Design review of a nanobody against probable monothiol glutaredoxin 2

The target is probable monothiol glutaredoxin 2: MLENKNFKFIENEIKNNKVVLFMKGIKKSPACGFSGTVVAILNKLGVEFRDINVLFDAELREDLKKFSDWPTFPQLYINGELVGGCDIARELYQSGELEKMLKAYTR

The starting nanobody, numbered sequentially along its chain, is: QLQLVESGGGLVQAGGSMRLSCAASGSISNYVVGWHRQAPGKQRELVAAILFSYPAYDDSVKGRFTISRDNTKNTVYLQMNSLKVEDTAVYYCARPRNPSDRRARYWGQGTQVTVSS

Folding the sequences together gives this model.
Amino acid sequence: MLENKNFKFIENEIKNNKVVLFMKGIKKSPACGFSGTVVAILNKLGVEFRDINVLFDAELREDLKKFSDWPTFPQLYINGELVGGCDIARELYQSGELEKMLKAYTR
Amino acid sequence: QLQLVESGGGLVQAGGSMRLSCAASGSISNYVVGWHRQAPGKQRELVAAILFSYPAYDDSVKGRFTISRDNTKNTVYLQMNSLKVEDTAVYYCARPRNPSDRRARYWGQGTQVTVSS
Repeated sequence: MLENKNFKFIENEIKNNKVVLFMKGIKKSPACGFSGTVVAILNKLGVEFRDINVLFDAELREDLKKFSDWPTFPQLYINGELVGGCDIARELYQSGELEKMLKAYTR
Repeated sequence: QLQLVESGGGLVQAGGSMRLSCAASGSISNYVVGWHRQAPGKQRELVAAILFSYPAYDDSVKGRFTISRDNTKNTVYLQMNSLKVEDTAVYYCARPRNPSDRRARYWGQGTQVTVSS
């Protein structure tokens, strides 16, 4: 196991929080439309989530891509698993599947 | 144990096209599958990934490469168009060993892509 402080940080955040959003900006002030869309979806569902702003941390952004095998932001994690970015989150929301996933973890 | 086998590499002139395949011995459904590349003397870099039907691309290949998959064949494809000399590398596919620990991966042996001017 390679020791990388960002990998350890990412692992701890997704283990300690049921819902984690790595995003550009913060949930109160998203810095891009893709991040803002996911924030709006989570807010509509009434879900508490950990937001982590990657905008000003180029090393964290590159390490997240290596960690997730996903080359873009935002990145949504639920119960330690990558759900995807904006497009996947929106599709799951529209189908009702995202709500089911999130309610299973809030209960 | 899952096996990943890349194929389709070879020699191509700049501006040309090539399609890579990544055949898996087991299920890739519900897993991210990524194409990575490693040029001589450089670190391996992620160039494209697919999760379900949703692709994502590194900026260096966006608009030129297309990732897709066929779950009935447990195969992921990388269509590479408008190839540049800088695209010369060994191309690897990878899938996480499990969804919760993304640091452990299954890797293929790689396929060489050489782009000549």

All structures and binding effects described here are predicted by computation, and none has been measured in a laboratory.

With the binder mutations Ile50→Trp/Tyr54→Asn, the modelled interaction is about as strong as at the start. In CDR2, position 50 only grazes target Trp70 with either side chain. Asn54 keeps the tyrosine's hydrogen bond to target Glu91 and its contact with Ile88, but stops packing against Asp87 and Glu91. New contacts, from binder Leu51 to target Leu82 and binder Ser53 to target Glu91, may compensate. The starting design remains the incumbent.

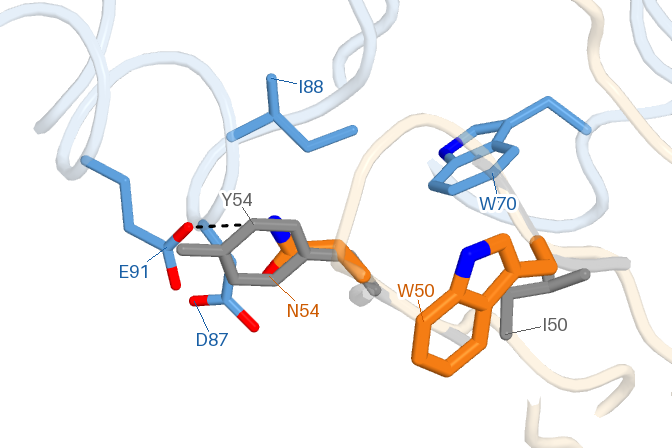
Tyr54→Asn/Ile50→Trp, with old side chains in gray, new ones in orange, and target Trp70, Asp87, Ile88 and Glu91 in blue. Only one of the repeated predictions is pictured each time, with dashes for its possible hydrogen bonds; only those that persist from model to model count as bonds in the text.

Leu51→Val/Phe52→His/Ser100→Ala weakens the modelled interaction. Binder Leu51 spans target Trp70 and Ile88, whereas the shorter valine reaches only Trp70. His52 loses a light touch on target Ile88, and Ala100 in CDR3 loses one on Gly80 and Glu81. Poorer hydrophobic cover of Ile88 is a plausible cause.

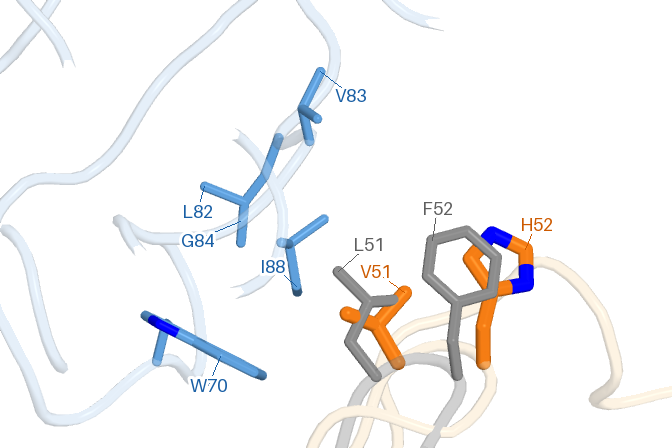
Leu51→Val/Phe52→His beside target Trp70, Leu82 and Ile88.

The modelled interaction gets much weaker with Ser100→Thr/Arg105→Tyr, and no reliable binding arrangement emerges. In the incumbent, CDR3's Arg105 forms a salt bridge with target Asp69 and hydrogen bonds to the backbone of Lys66 and Phe67. Tyrosine cannot supply that charge, which probably matters more than the change at the peripheral binder Ser100.

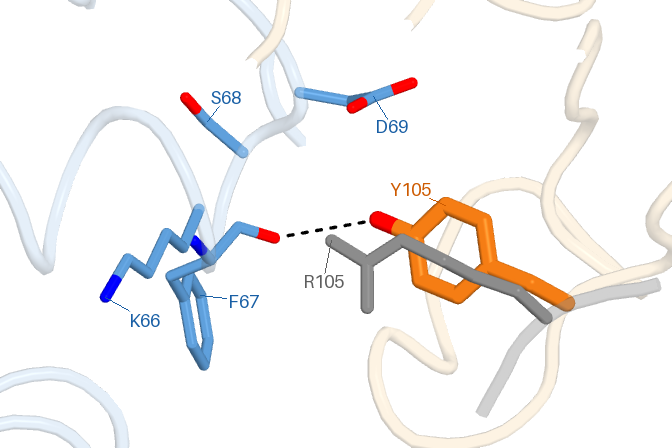
Arg105→Tyr beside target Lys66, Phe67, Ser68 and Asp69.

Ala49→Val/Leu51→Val/Ala56→Pro makes the modelled interaction far weaker, leaving the nanobody's placement uncertain. All three original CDR2 residues lie against target Trp70, with Leu51 also reaching Ile88 and Ala56 reaching Pro71. Reshaping them together may spoil the fit around the tryptophan ring.

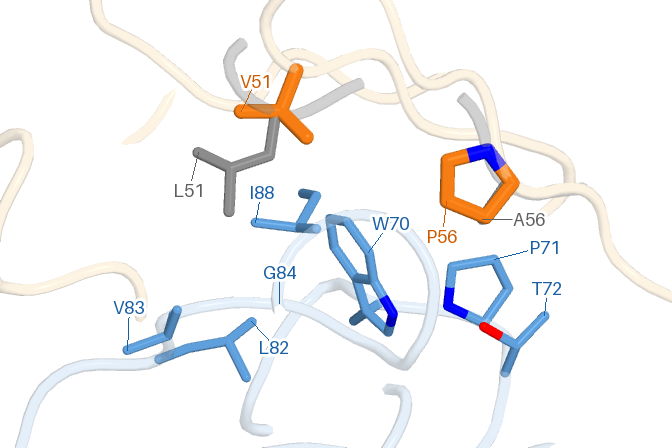
Leu51→Val/Ala56→Pro with target Trp70, Pro71, Leu82 and Ile88.

For Phe52→Val/Tyr54→Asn/Ala56→Ile, the modelled interaction is much weaker, with no dependable complex to inspect. Asn54 appeared in an earlier neutral variant, and binder Phe52 only brushes target Ile88. Suspicion therefore falls on isoleucine, whose branched side chain may not fit where binder Ala56 meets target Trp70 and Pro71.

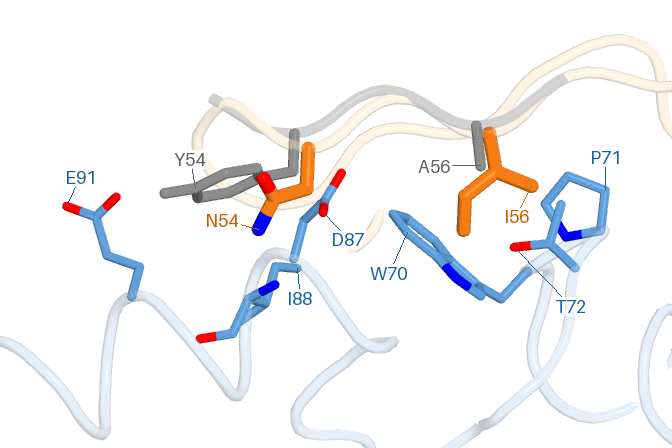
Tyr54→Asn/Ala56→Ile laid onto the incumbent's pose, near target Trp70, Pro71, Ile88 and Glu91.

Ala56→Pro/Arg102→Gly greatly weakens the modelled interaction, and the binding position is unresolved. Proline constrains the binder's backbone beside target Trp70 and Pro71, while glycine removes the CDR3 side chain that rests on target Phe67 and Ser68. Either could be responsible.

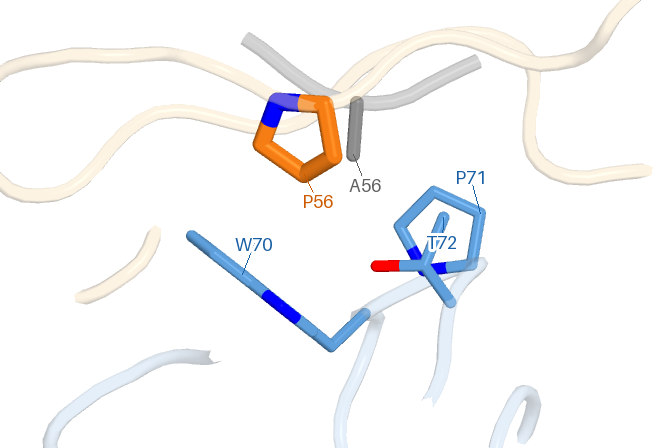
Ala56→Pro beside target Trp70, Pro71 and Thr72.

Phe52→Leu/Ala56→Asp/Arg105→Lys leaves the modelled interaction essentially unchanged. Binder Asp56 retains the packing on target Trp70 and Pro71, extends it to Thr72, and hydrogen bonds to Trp70 and Thr72. Lys105 reproduces the arginine's salt bridge and backbone hydrogen bonds, while Leu52 loses a faint contact with target Ile88. A short polar residue can evidently fit at 56, and lysine at 105, but the incumbent stays.

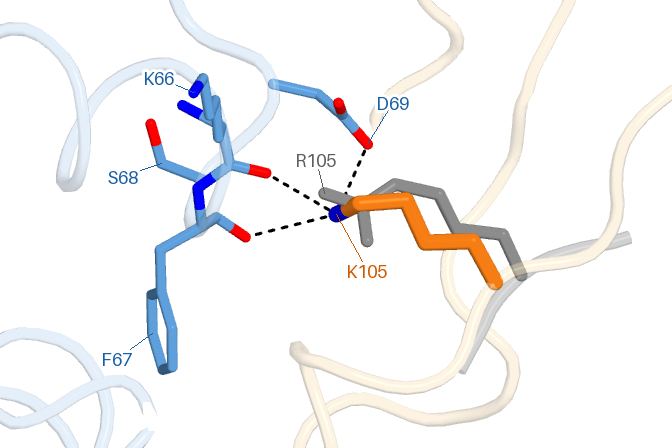
Arg105→Lys with target Lys66, Phe67, Ser68 and Asp69.

A far weaker modelled interaction follows from Ala49→His/Tyr57→Leu/Arg105→Tyr, without a trustworthy placement. Histidine may crowd target Trp70 where binder Ala49 fits, and tyrosine again removes the charge facing target Asp69. Binder Tyr57 only skims target Pro71 and Thr72, making its loss a less obvious cause.

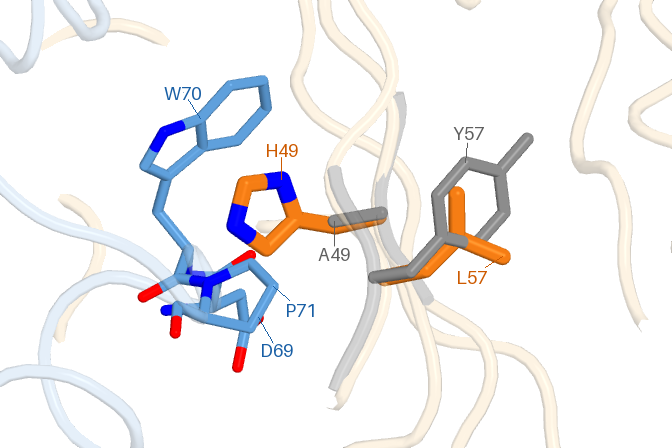
Ala49→His/Tyr57→Leu overlaid on the incumbent's pose, with target Asp69, Trp70 and Pro71.

With Tyr54→Phe/Arg102→Leu, the modelled interaction gets stronger, and this variant becomes the incumbent. Phe54 gives up the hydrogen bond to target Glu91 but still lies against Asp87, Ile88 and Glu91. Leu102 covers target Phe67 and Ser68 as arginine did, and binder Asp58 gains a salt bridge to target Lys65. Both mutated sites seem well served by nonpolar packing, although their contributions cannot be separated.

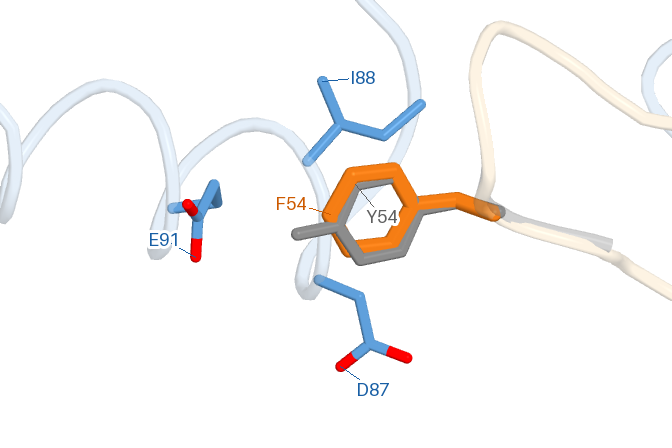
Tyr54→Phe beside target Asp87, Ile88 and Glu91.

Phe54→Tyr/Ser100→Tyr/Leu102→Gly sharply weakens the modelled interaction, and the complex is no longer well defined. Tyr54 merely restores the starting residue. Likelier causes are the added bulk at binder position 100, near target Glu81, or glycine's inability to cover target Phe67 and Ser68.

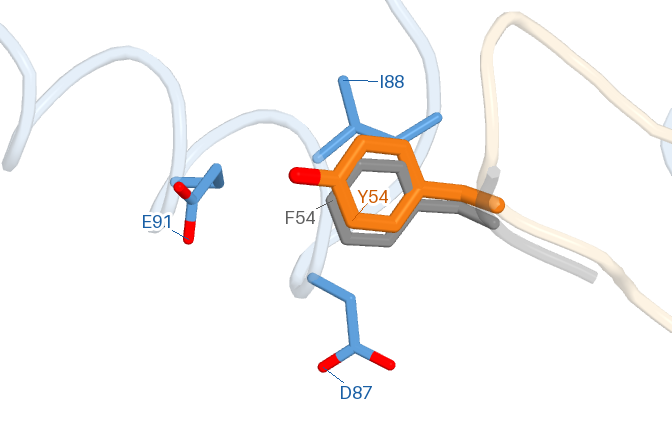
Phe54→Tyr with target Asp87, Ile88 and Glu91.

Under Phe54→Tyr/Ser100→Asp/Arg105→Ser, the modelled interaction becomes much weaker and the docking uncertain. Serine removes the binder's positive charge opposite target Asp69, while Asp100 brings a negative one near target Glu81. Both changes look poorly matched to this acidic surface.

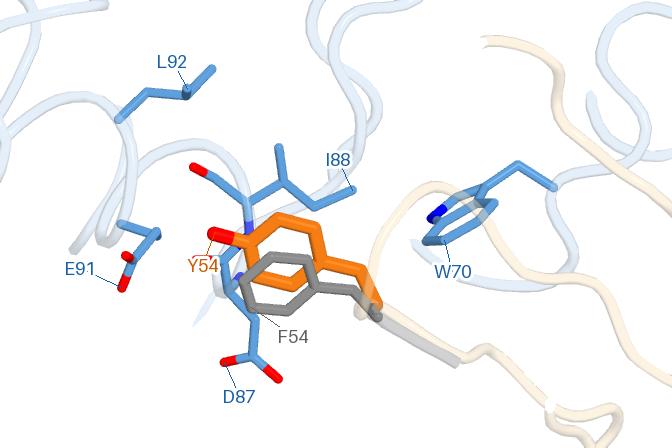
Phe54→Tyr laid onto the incumbent's pose, among target Trp70, Asp87, Ile88, Glu91 and Leu92.

Pro99→Arg/Ser100→Gly/Arg105→Lys strengthens the modelled interaction, and all three CDR3 mutations are carried forward. Where Pro99 hardly reached target Glu81, arginine packs against it and forms a salt bridge, the most visible candidate for the gain. Gly100 remains peripheral. Lys105 keeps the salt bridge to target Asp69 and the backbone hydrogen bond to Phe67, though not the one to Lys66. The gain comes despite binder Asp101 now sitting near the like-charged target Glu11.

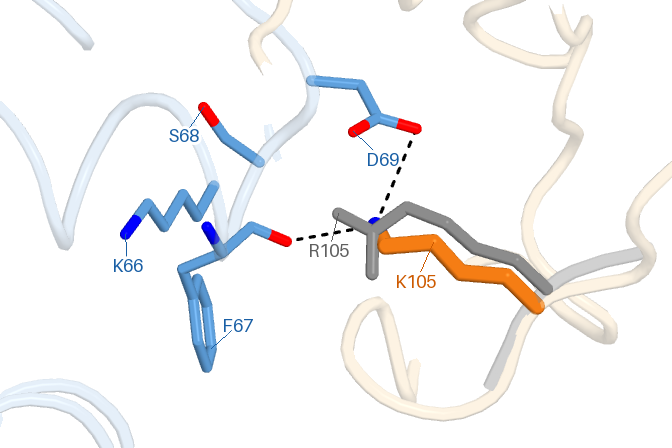
Arg105→Lys next to target Lys66, Phe67, Ser68 and Asp69.

The variant Phe54→Tyr/Ala56→Asp/Lys105→Arg has a far weaker modelled interaction and no clear binding geometry. These positions face target Ile88, Trp70 and Asp69 respectively, and each new residue has made reasonable contacts there in an earlier design. The contacts do not explain the result, which warns that tolerance may depend on the surrounding sequence.

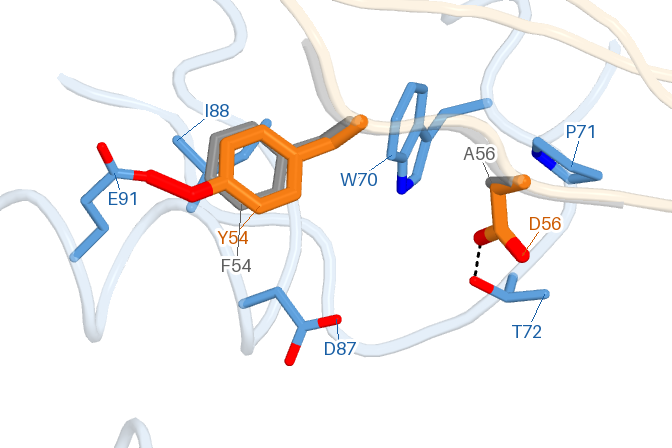
Phe54→Tyr/Ala56→Asp with target Trp70, Thr72, Ile88 and Glu91.

Phe54→Glu/Ala56→Ser leaves the modelled interaction much weaker. Glu54 packs against target Trp70, Asp87 and Ile88 and hydrogen bonds to the Ile88 backbone, but it replaces a neutral ring with a negative charge close to Asp87. Binder Ser56 keeps alanine's packing and adds a hydrogen bond to target Thr72, while binder Leu51 and Phe52 gain contacts with target Leu82 and Ile88 respectively. Charge repulsion and loss of the ring probably outweigh these additions.

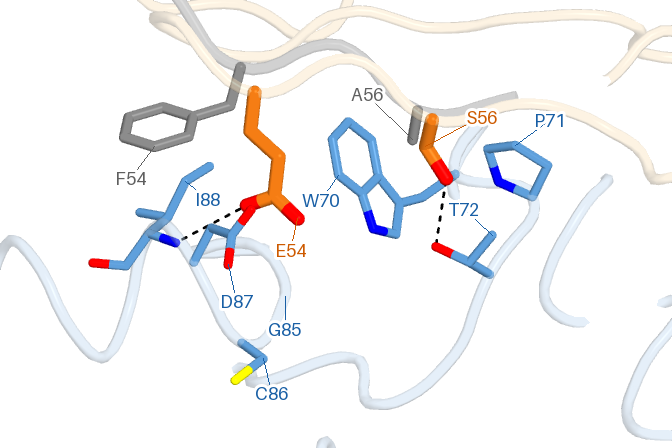
Phe54→Glu/Ala56→Ser beside target Trp70, Thr72, Asp87 and Ile88.

The modelled interaction gets stronger with Ser53→Gly/Ala56→Ser/Asn98→Ser, which becomes the incumbent. Ser56 again adds a hydrogen bond to target Thr72 while staying against Trp70 and Pro71, and binder Leu51 and Phe52 again pick up target Leu82 and Ile88. Binder positions 53 and 98 make no persistent contact before or after, though they could influence loop shape. Ser56 is thus the likeliest contributor, which also points to Glu54 as the previous variant's problem.

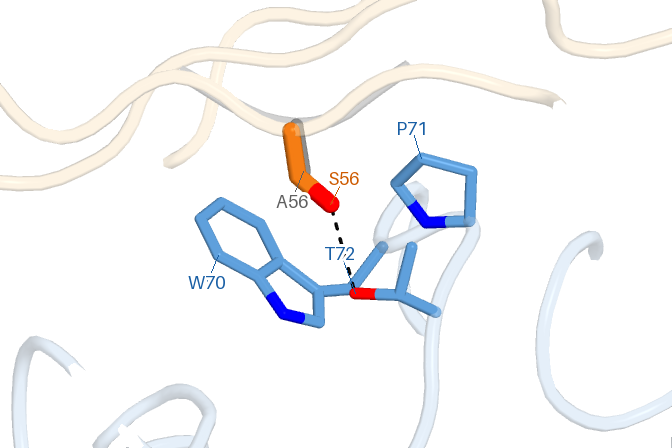
Ala56→Ser with target Trp70, Pro71 and Thr72.

Phe54→Trp/Pro55→Ser/Arg103→Met greatly weakens the modelled interaction. Trp54 preserves the ring's contacts and adds a hydrogen bond to target Glu91, and position 55 still only grazes target Trp70. In CDR3, Met103 retains arginine's packing on target Phe7 and Phe67 but loses the contact and salt bridge with Glu11. Binder Val32 also comes away from target Trp70. The missing salt bridge is a plausible cause, though the CDR2 mutations may share the cost.

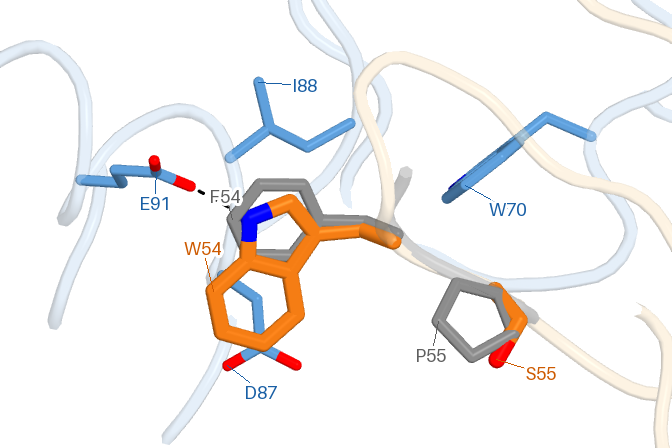
Phe54→Trp/Pro55→Ser near target Trp70, Asp87, Ile88 and Glu91.

With Gly34→Asn/Arg99→Lys/Arg103→Asp, the modelled interaction is far weaker, and the nanobody sits differently on the target. None of the new residues holds a steady contact, so the salt bridges to target Glu81 and Glu11 vanish, along with the light touch of CDR1's Gly34 on target Asp69. Reversing the charge opposite Glu11 may drive the shift.

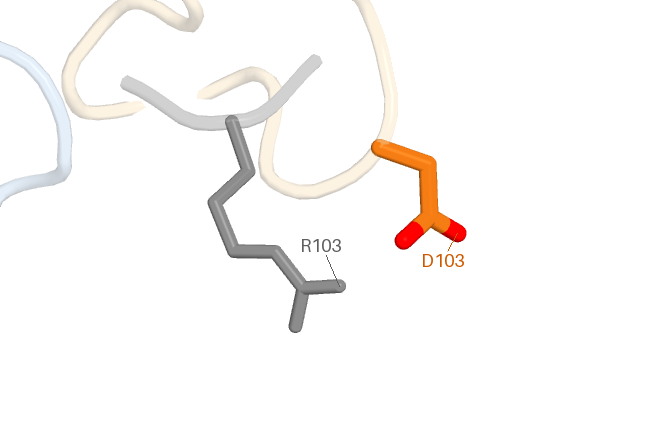
Arg103→Asp, with the old binder laid onto the new pose and no target residue near enough to draw.

Ser56→Thr/Arg99→Phe/Lys105→Thr makes the modelled interaction much weaker, and no convincing complex forms. The mutations remove the positive partners of target Glu81 and Asp69 and add a branch beside target Trp70. Losing both salt bridges could be enough, so this says little about Thr56 alone.

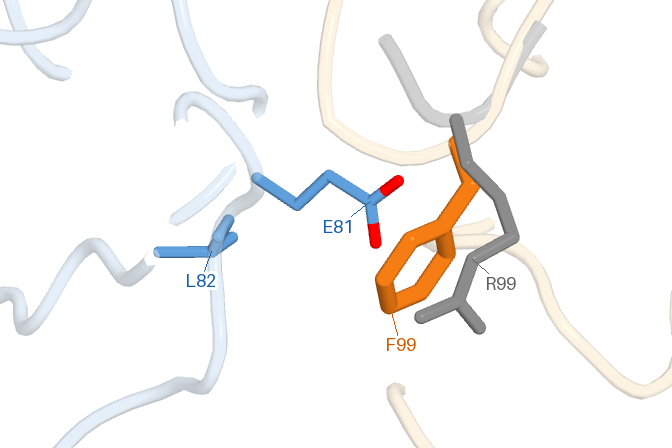
Arg99→Phe overlaid on the incumbent's pose, beside target Glu81 and Leu82.

For Ala49→His/Arg103→Lys/Lys105→Arg, the modelled interaction gets far weaker and the nanobody cannot be placed reliably. The charges facing target Glu11 and Asp69 are preserved, so crowding of target Trp70 by His49 is a reasonable suspect. Lys103 may also fail to match arginine's reach across target Phe7, Glu11 and Phe67.

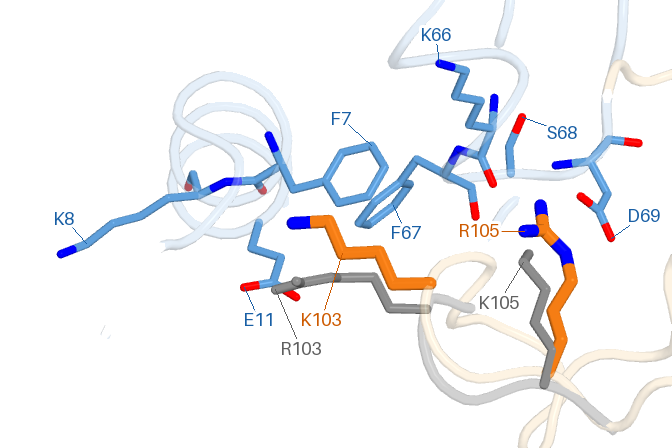
Arg103→Lys/Lys105→Arg laid onto the incumbent's pose, with target Phe7, Glu11, Phe67 and Asp69.

The best design overall carries Ser53→Gly/Tyr54→Phe/Ala56→Ser/Asn98→Ser/Pro99→Arg/Ser100→Gly/Arg102→Leu/Arg105→Lys. Its modelled interaction is much stronger than the starting design's, and its interface is predicted with confidence.

Its sequence is: QLQLVESGGGLVQAGGSMRLSCAASGSISNYVVGWHRQAPGKQRELVAAILFGFPSYDDSVKGRFTISRDNTKNTVYLQMNSLKVEDTAVYYCARPRSRGDLRAKYWGQGTQVTVSS

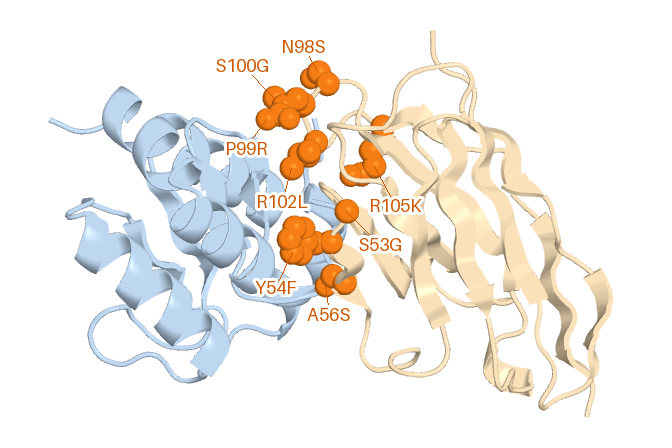
The whole final complex, with the target in pale blue, the binder in pale orange and side chains that differ from the start as orange spheres.

The predictions favor a binder that fits closely around target Trp70, using Val32, framework Leu46, Ala49, Leu51 and Ser56. Position 49 appears to need a small side chain, and leucine at 51 has the length to reach target Leu82 and Ile88. At 56, serine offers a compact hydrogen-bonding partner for target Thr72. Binder Phe52 and Phe54 cover target Ile88, and a hydrogen bond from position 54 to target Glu91 seems dispensable.

Around that core, the predictions favor positive CDR3 side chains opposite the target's acids: Arg99 for Glu81, Arg103 for Glu11, and lysine or, in some backgrounds, arginine at 105 for Asp69. Binder Leu102 supplies nonpolar packing on target Phe67. Further support comes from binder His36, hydrogen bonded to target Asp69, and binder Asp58, paired with target Lys65.

The predictions argue against larger residues at binder position 49, proline or branched residues at 56, glycine at 102, acids at 54, 100 or 103, and loss of the positive charge at 103 or 105. Every variant combines mutations, so each of these preferences is an inference that a single mutation would still need to test.